Mutations in a nanobody against a Eubacteriales nucleotide kinase

The target was a nucleotide kinase from Eubacteriales, possibly a single domain of it: MRHIFLTGSVQCGKSTVITRVLEAWSGAVGGFRTGFGPDRACPERLLYLWSAAEPACYDSDHAVVKFFNGCAPEAIPGRFDALGTAYLTGTPTLWVMDECGRLERDALTFQQAILEKLEGDTPVLGVVREGFPGWTKTIADHPNVELITVTEGNRDALPERILEKLRAN

The starting nanobody, numbered sequentially along its chain, was: QWQLVESGGGLVQAGGSLRLSCTASGFTFSTYDMGWYRQTAGNEREWVAFISTEGSTYYADSVKGRFTISRDNAKNTVYLQMNSLKPEDTAVYYCAAVRQYGYELKLYWGQGTPVTVSS

The two are predicted to dock like this:
């Protein structure tokens, strides 16, 4: 299997595992990462999406979802498709996809770009959310994808194991 | 029984400095992102400075170059060094500890420490 996707319970350290792999990766990196920014303790907060080749960027142009206390999150129209597909271009030696889940369920162009990379030869290191019935099932069931469940017990050893697997391809 | 205790607030003249401290107990401090937020009467609480578990720091544009956030995990303490203070910095300053839990947050707030900057 060429691709590795991390899964597991929330707050189990999946993004930290990816960060440690990237710190040791010597080739060009492409793809995307998502996360909350400094506004995350505010009642209205944004989820941001940025290039995996760059440090986290928390300006409004990188916002993809609005979160409100007590309300369902609202995807910002067109943002996943625009930013996500832009970061899935080029010829890196590793694609990062942190993370794939339900929030981009209506971003069909972005989903297509993600799934297209799974058919290619460049290894993918990503995160897929557990328990979401929907478009990410194609990722979880893909013949080239190895799912690894991250736990408190294995997370510290995973970066080296992942590097070994990705370099062997 | 978690606790966040702020200290170091007070009255200072414009151009002066203050150092805020926030000491945590009752949770694993090193696994929480830490931030300073401020609120004036009639307004929403705004973020001021933020430091991740990995030590990355972020600042609101209004305080860049004047404020410095830092953390000492051995002392379970986050600091805000506030230099070149302006009357616009007058607010109640809150320490927050934040741990991401999927798309939800585990969030602890301090009780706040008032800062008044006189002209």
């Amino acid at each position: 299997m060429r691709h590795i996707f991390l899964t597991g319970s929330v707050q189990c350290g999946k993004s930290t595992v990816i960060t440690r792999v990237l710190e040791a990766w010597s080739g060009a990196v492409g793809g995307f990462r998502t996360g909350f920014g400094p506004d995350r303790a505010c009642p209205e907060r944004l989820l941001y999406l940025w290039s995996a080749a760059e440090p986290a960027c928390y300006d409004s142009d990188h916002a993809v979802v609005k979160f409100f206390n007590g309300c369902a999150p609202e995807a910002i129209p067109g943002r996943f498709d625009a930013l996500g597909t832009a970061y899935l271009t080029g010829t890196p030696t590793l694609w990062v996809m942190d993370e794939c889940g339900r929030l981009e369920r209506d971003a069909l162009t972005f989903q297509q770009a993600i799934l297209e990379k799974l058919e290619g030869d460049t290894p993918v290191l990503g995160v897929v959310r557990e328990g979401f019935p929907g478009w990410t099932k194609t990722i979880a069931d893909h013949p080239n994808v190895e799912l690894i469940t991250v736990t408190e017990g294995n997370r510290d050893a995973l970066p080296e194991r992942i590097l070994e697997k990705l370099r062997a391809n | 029984q978690w606790q966040l205790v702020e200290s170091g607030g007070g009255l200072v003249q414009a151009g002066g400095s203050l150092r805020l401290s926030c000491t945590a107990s009752g949770f694993t401090f090193s696994t929480y992102d830490m931030g300073w937020y401020r609120q004036t009467a009639g307004n929403e609480r705004e973020w001021v400075a933020f430091i991740s578990t990995e030590g990355s720091t972020y600042y609101a544009d209004s305080v860049k170059g004047r404020f410095t956030i830092s953390r000492d995990n051995a002392k379970n303490t986050v600091y805000l060094q506030m230099n070149s203070l302006k009357p616009e910095d007058t607010a109640v300053y809150y320490c927050a500890a934040v741990r991401q839990y999927g798309y939800e947050l585990k969030l602890y707030w301090g009780q706040g420490t008032p800062v008044t900057v006189s002209s």

Every structure and outcome here came from computational prediction, with nothing measured at the bench.

Bearing G102D and Y103W in CDR3, the first mutant was predicted to bind less strongly than the starting sequence. The binder's Tyr103 had nestled among target Phe36, Leu47, Phe67, Leu103 and Arg129 and hydrogen bonded to Glu99, while its Gly102 grazed target Val10, Phe36 and Arg129. The mutant could not be placed reliably. Either larger side chain might have crowded this site.

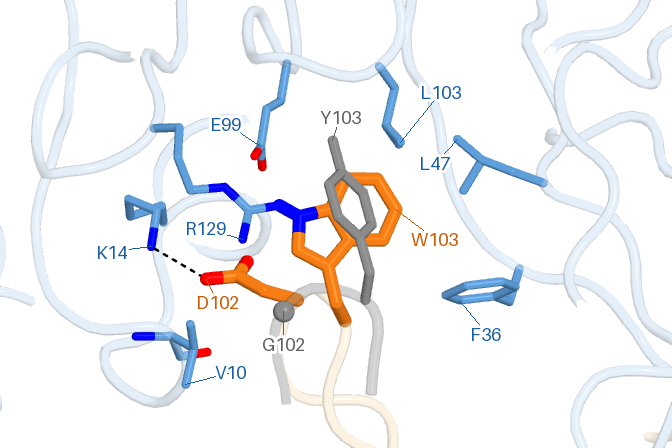
G102D and Y103W, with old side chains gray, new ones orange, and target residues including Phe36, Glu99 and Arg129 blue. Only one of the repeated predictions is pictured each time, with dashes for its possible hydrogen bonds; some don't hold up in repeat predictions, and the text doesn't count them.

L105E, also in CDR3, made for a worse predicted binder. The leucine had rested against target Arg40 and Arg45, and with glutamate no convincing binding mode emerged. An acid might seem suited to arginines, but the leucine was probably using their hydrocarbon stems as a nonpolar surface.

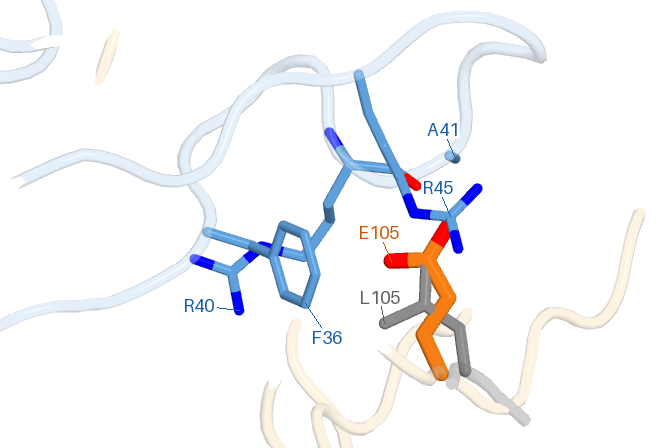
L105E laid onto the parent's pose, near target Arg40, Ala41 and Arg45.

The Y103Q mutation seemed to hurt predicted binding and left the complex uncertain. Glutamine can still hydrogen bond, but it presumably could not replace the ring that had lain against target Phe36, Leu47, Phe67 and Leu103.

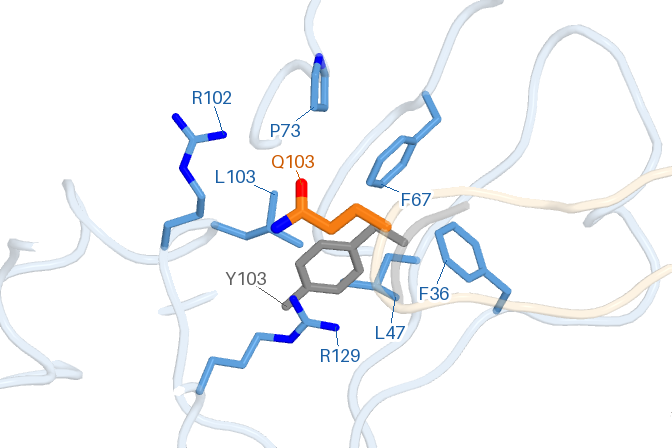
Y103Q among target Phe36, Leu47, Phe67 and Leu103.

With R99N in CDR3, modelled binding deteriorated relative to the parent sequence. Arg99 had made no consistent contact with the target and the mutant had no dependable pose, so the contacts did not explain the loss.

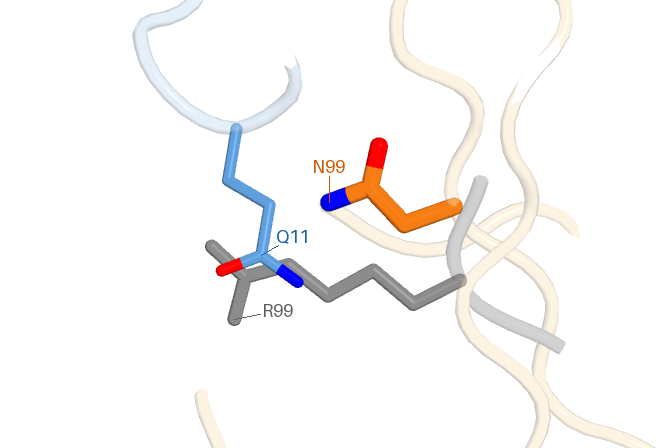
R99N with target Gln11.

Swapping in G102E left a weaker predicted binder with no settled placement. Glycine had only brushed target Val10, Phe36 and Arg129, and the nearby arginine did not make an acid favorable. The loop may have needed glycine's small size or backbone freedom.

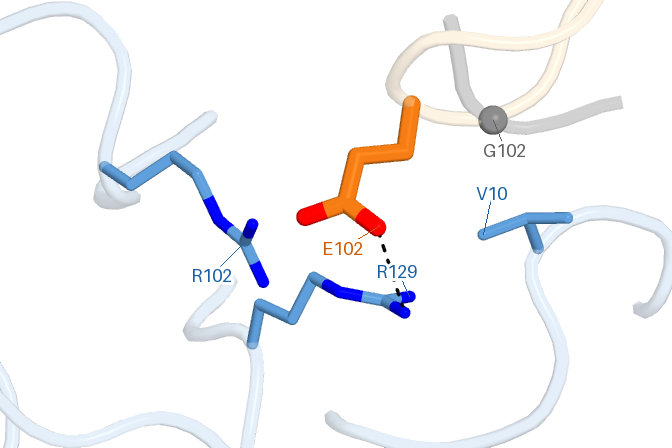
G102E near target Val10, Arg102 and Arg129.

Carrying F50D in CDR2, the nanobody was expected to bind less strongly. Its phenyl ring had leaned on target Pro38 and Arg40. The mutant's geometry was uncertain, but a short, charged aspartate would probably have given up that nonpolar contact.

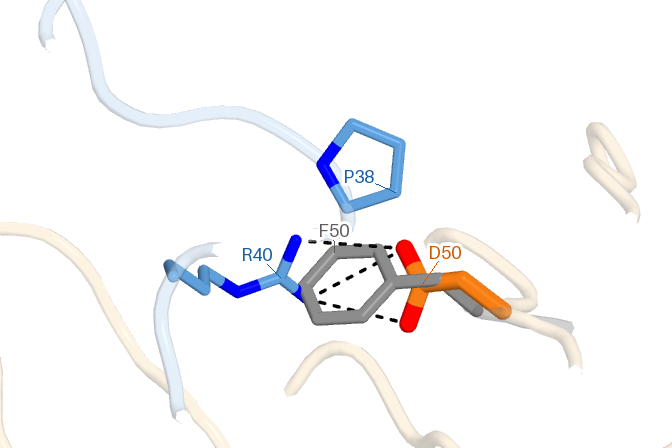
F50D beside target Pro38 and Arg40.

F50I together with Q100K in CDR3 made for a worse binder in the model, again without a trustworthy pose. The binder's Phe50 had covered target Pro38 and Arg40, and its Gln100 had touched target Phe36. Branched isoleucine may have fitted poorly, or lysine may have been repelled by the target's arginines, but the effects could not be separated.

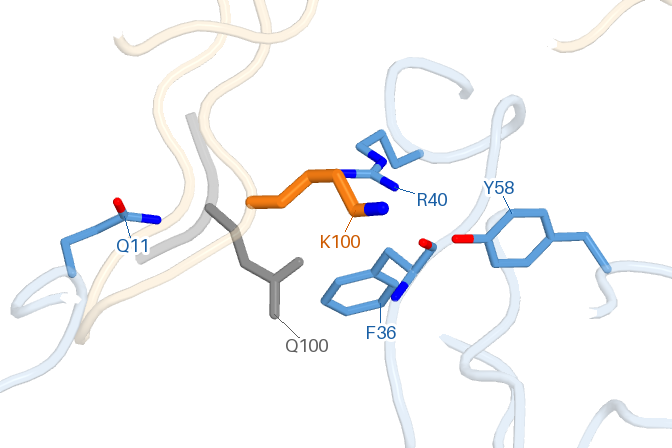
Q100K laid onto the parent's pose, near target Gln11, Phe36 and Arg40.

The CDR2 pair F50W and Y58F appeared to hurt computed binding. Both original rings had met target Pro38, with Phe50 also reaching Arg40 and Tyr58 reaching the target's own Tyr58. Tryptophan might have been too bulky, although with paired mutations and no reliable complex, neither could be blamed alone. The starting sequence was still the parent.

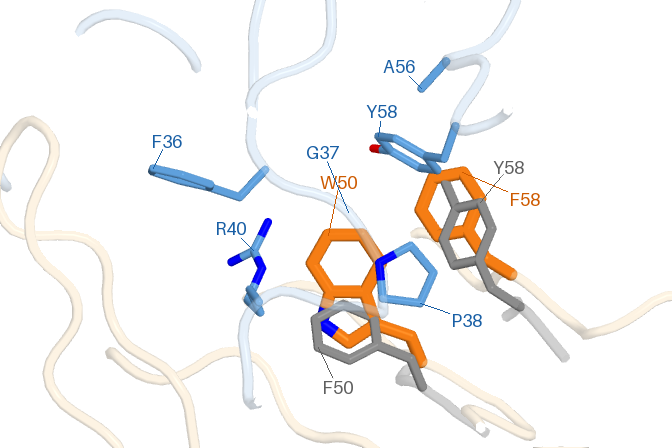
F50W and Y58F near target Pro38, Arg40 and Tyr58.

With S52N in CDR2, predicted binding improved greatly. Serine had lacked a steady partner, whereas asparagine hydrogen bonded to the backbone of target Pro38, plausibly because its amide reached farther. The nanobody also shifted. Its framework Tyr37 lost a hydrogen bond to that same backbone, along with contacts to target Ala41 and Cys42. In exchange, binder Trp47 met target Pro43, binder Phe50 met Ala41, and binder Thr53 hydrogen bonded to Arg40. This mutant became the parent sequence.

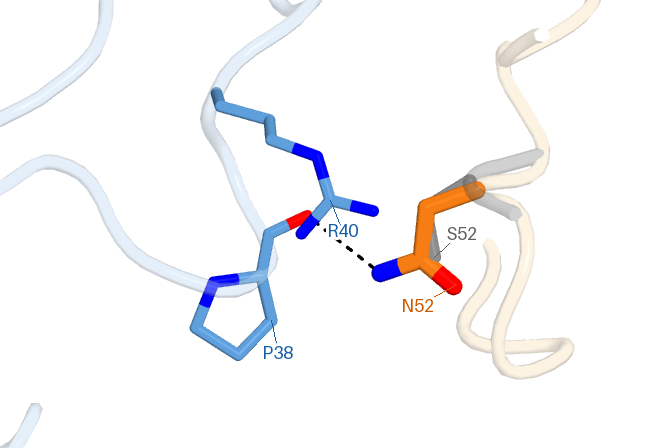
S52N near target Pro38 and Arg40, with the old binder laid onto the new pose.

Bearing Q100E, the nanobody was predicted to bind far less strongly than this new parent. Gln100 had lain against target Phe36 and hydrogen bonded through its backbone to target Gln11, and the mutant could not be positioned with confidence. Glutamate has nearly the same shape, so the likely cost was a partly buried charge.

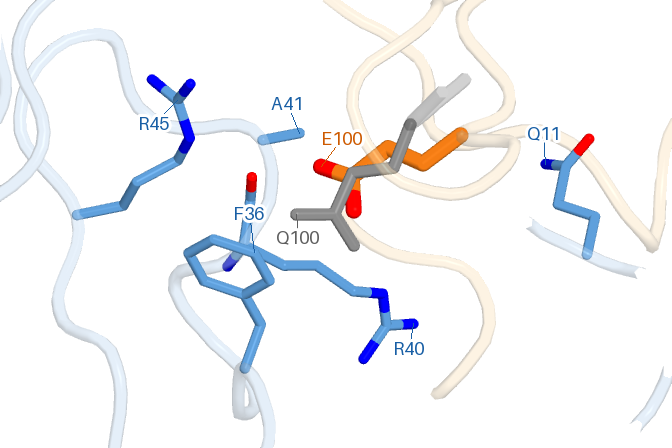
Q100E laid onto the parent's pose, near target Gln11, Phe36 and Arg40.

Y58F on its own made for a better predicted binder and was carried forward. Either ring sat against target Pro38, Asp39 and Cys42, while binder Asn52 gained a contact with target Arg40. In the shifted pose the ring apparently sufficed, and removing a hydroxyl with no target partner may have made it easier to bury.

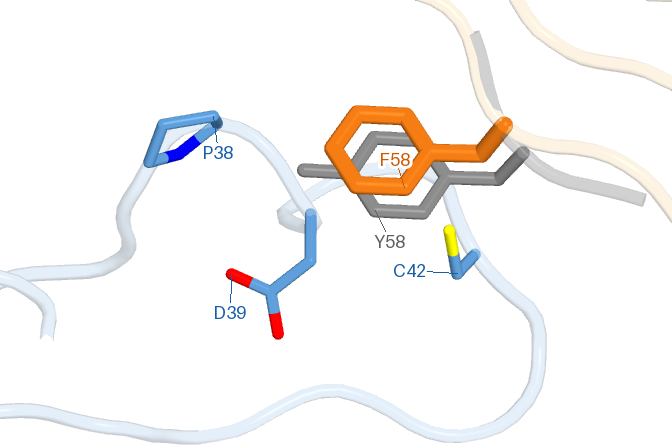
Y58F beside target Pro38, Asp39 and Cys42.

Combining F50L and Q100V seemed to help modelled binding, and both entered the parent sequence. Leu50 kept phenylalanine's contact with target Ala41 and added Cys42. Val100 preserved the backbone hydrogen bond to target Gln11 and the contact with Phe36, but rested against target Arg40 where glutamine had hydrogen bonded to its backbone. This mutant alone could not show which mutation mattered.

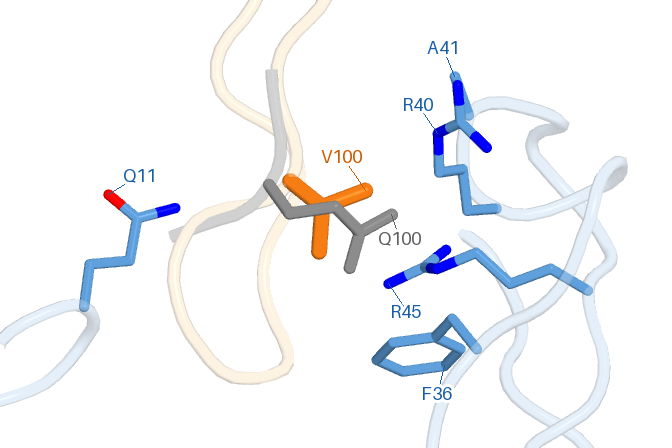
Q100V near target Gln11, Phe36 and Arg40.

On reverting with V100Q, computed binding held about steady. Glutamine made the same contacts as valine with target Gln11, Phe36 and Arg40. That pointed to F50L as the main source of the preceding gain, perhaps because leucine fitted better against the target's small Ala41 and Cys42. The parent sequence kept Val100.

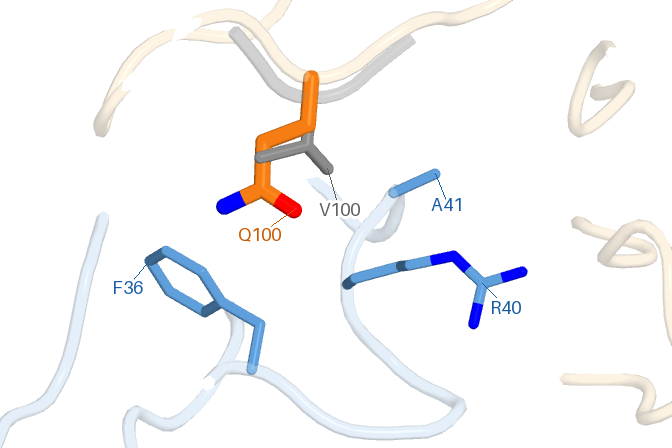
V100Q near target Phe36, Arg40 and Ala41.

With Y101L swapped into CDR3, the nanobody was expected to bind much like the parent sequence. Tyrosine had lain across target Val10 and Gln11, which leucine only skimmed, suggesting that this packing contributed little. Tyr101 stayed.

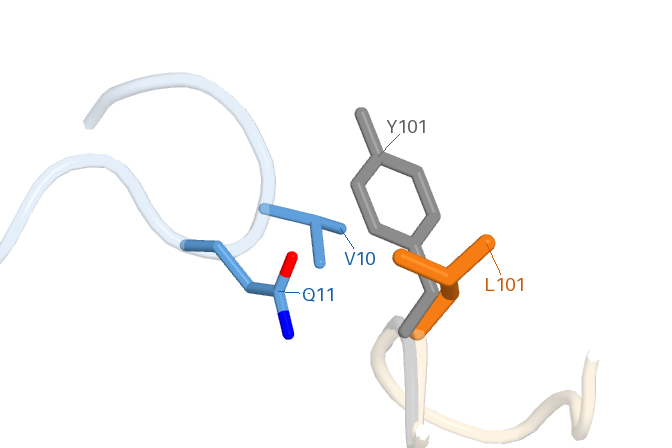
Y101L beside target Val10 and Gln11.

Carrying T53Y in CDR2, the nanobody bound with essentially unchanged predicted strength. Threonine's hydrogen bond to target Arg40 gave way to a glancing contact, possibly tolerated because other binder residues already held that arginine. Thr53 was retained.

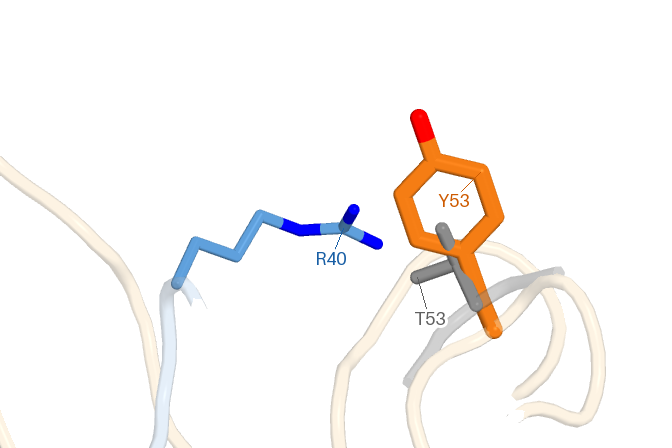
T53Y beside target Arg40.

N52G made for a worse predicted binder and was not kept. Glycine lost both the hydrogen bond to the backbone of target Pro38 and the contact with Arg40, and binder Trp47 came away from target Cys42. This supported the idea that asparagine anchored CDR2 to the target loop.

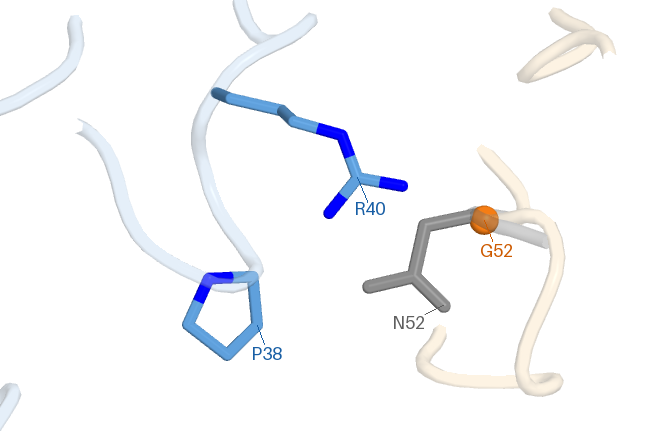
N52G near target Pro38 and Arg40.

The best design overall carried F50L, S52N, Y58F and Q100V, had a confidently modelled interface, and was predicted to bind far better than the start. Its sequence was: QWQLVESGGGLVQAGGSLRLSCTASGFTFSTYDMGWYRQTAGNEREWVALINTEGSTFYADSVKGRFTISRDNAKNTVYLQMNSLKPEDTAVYYCAAVRVYGYELKLYWGQGTPVTVSS

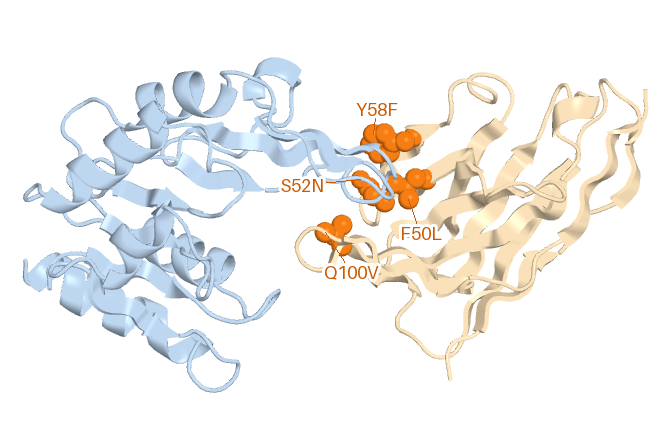
The final complex, with the target pale blue, the binder pale orange and the side chains that differ from the start as orange spheres.

Taken together, the predictions favored a binder that gripped the target loop from Pro38 to Pro43 with a mix of polar and nonpolar contacts. The clearest preference was for asparagine at binder position 52, bonding to the loop's backbone. In that pose, the binder did better with phenylalanine than tyrosine at 58 and, by inference, with leucine than phenylalanine at 50. Its Trp47 and Val98 added nonpolar contacts, and its Asp33 and Glu54 formed salt bridges with target Arg40, although these positions were never varied.

In CDR3, the predictions favored keeping Tyr103 against the target's hydrophobic patch of Phe36, Phe67 and Leu103, with Gly102 beside it and Leu105 against target Ala41 and Arg45. Binder Arg99 was preferred to asparagine for reasons the contacts did not reveal. There was latitude for valine or glutamine at 100, tyrosine or leucine at 101, and, in CDR2, threonine or tyrosine at 53. What the predictions most consistently disfavored was a new acid at binder position 50, 100, 102 or 105, however inviting the target's nearby arginines looked.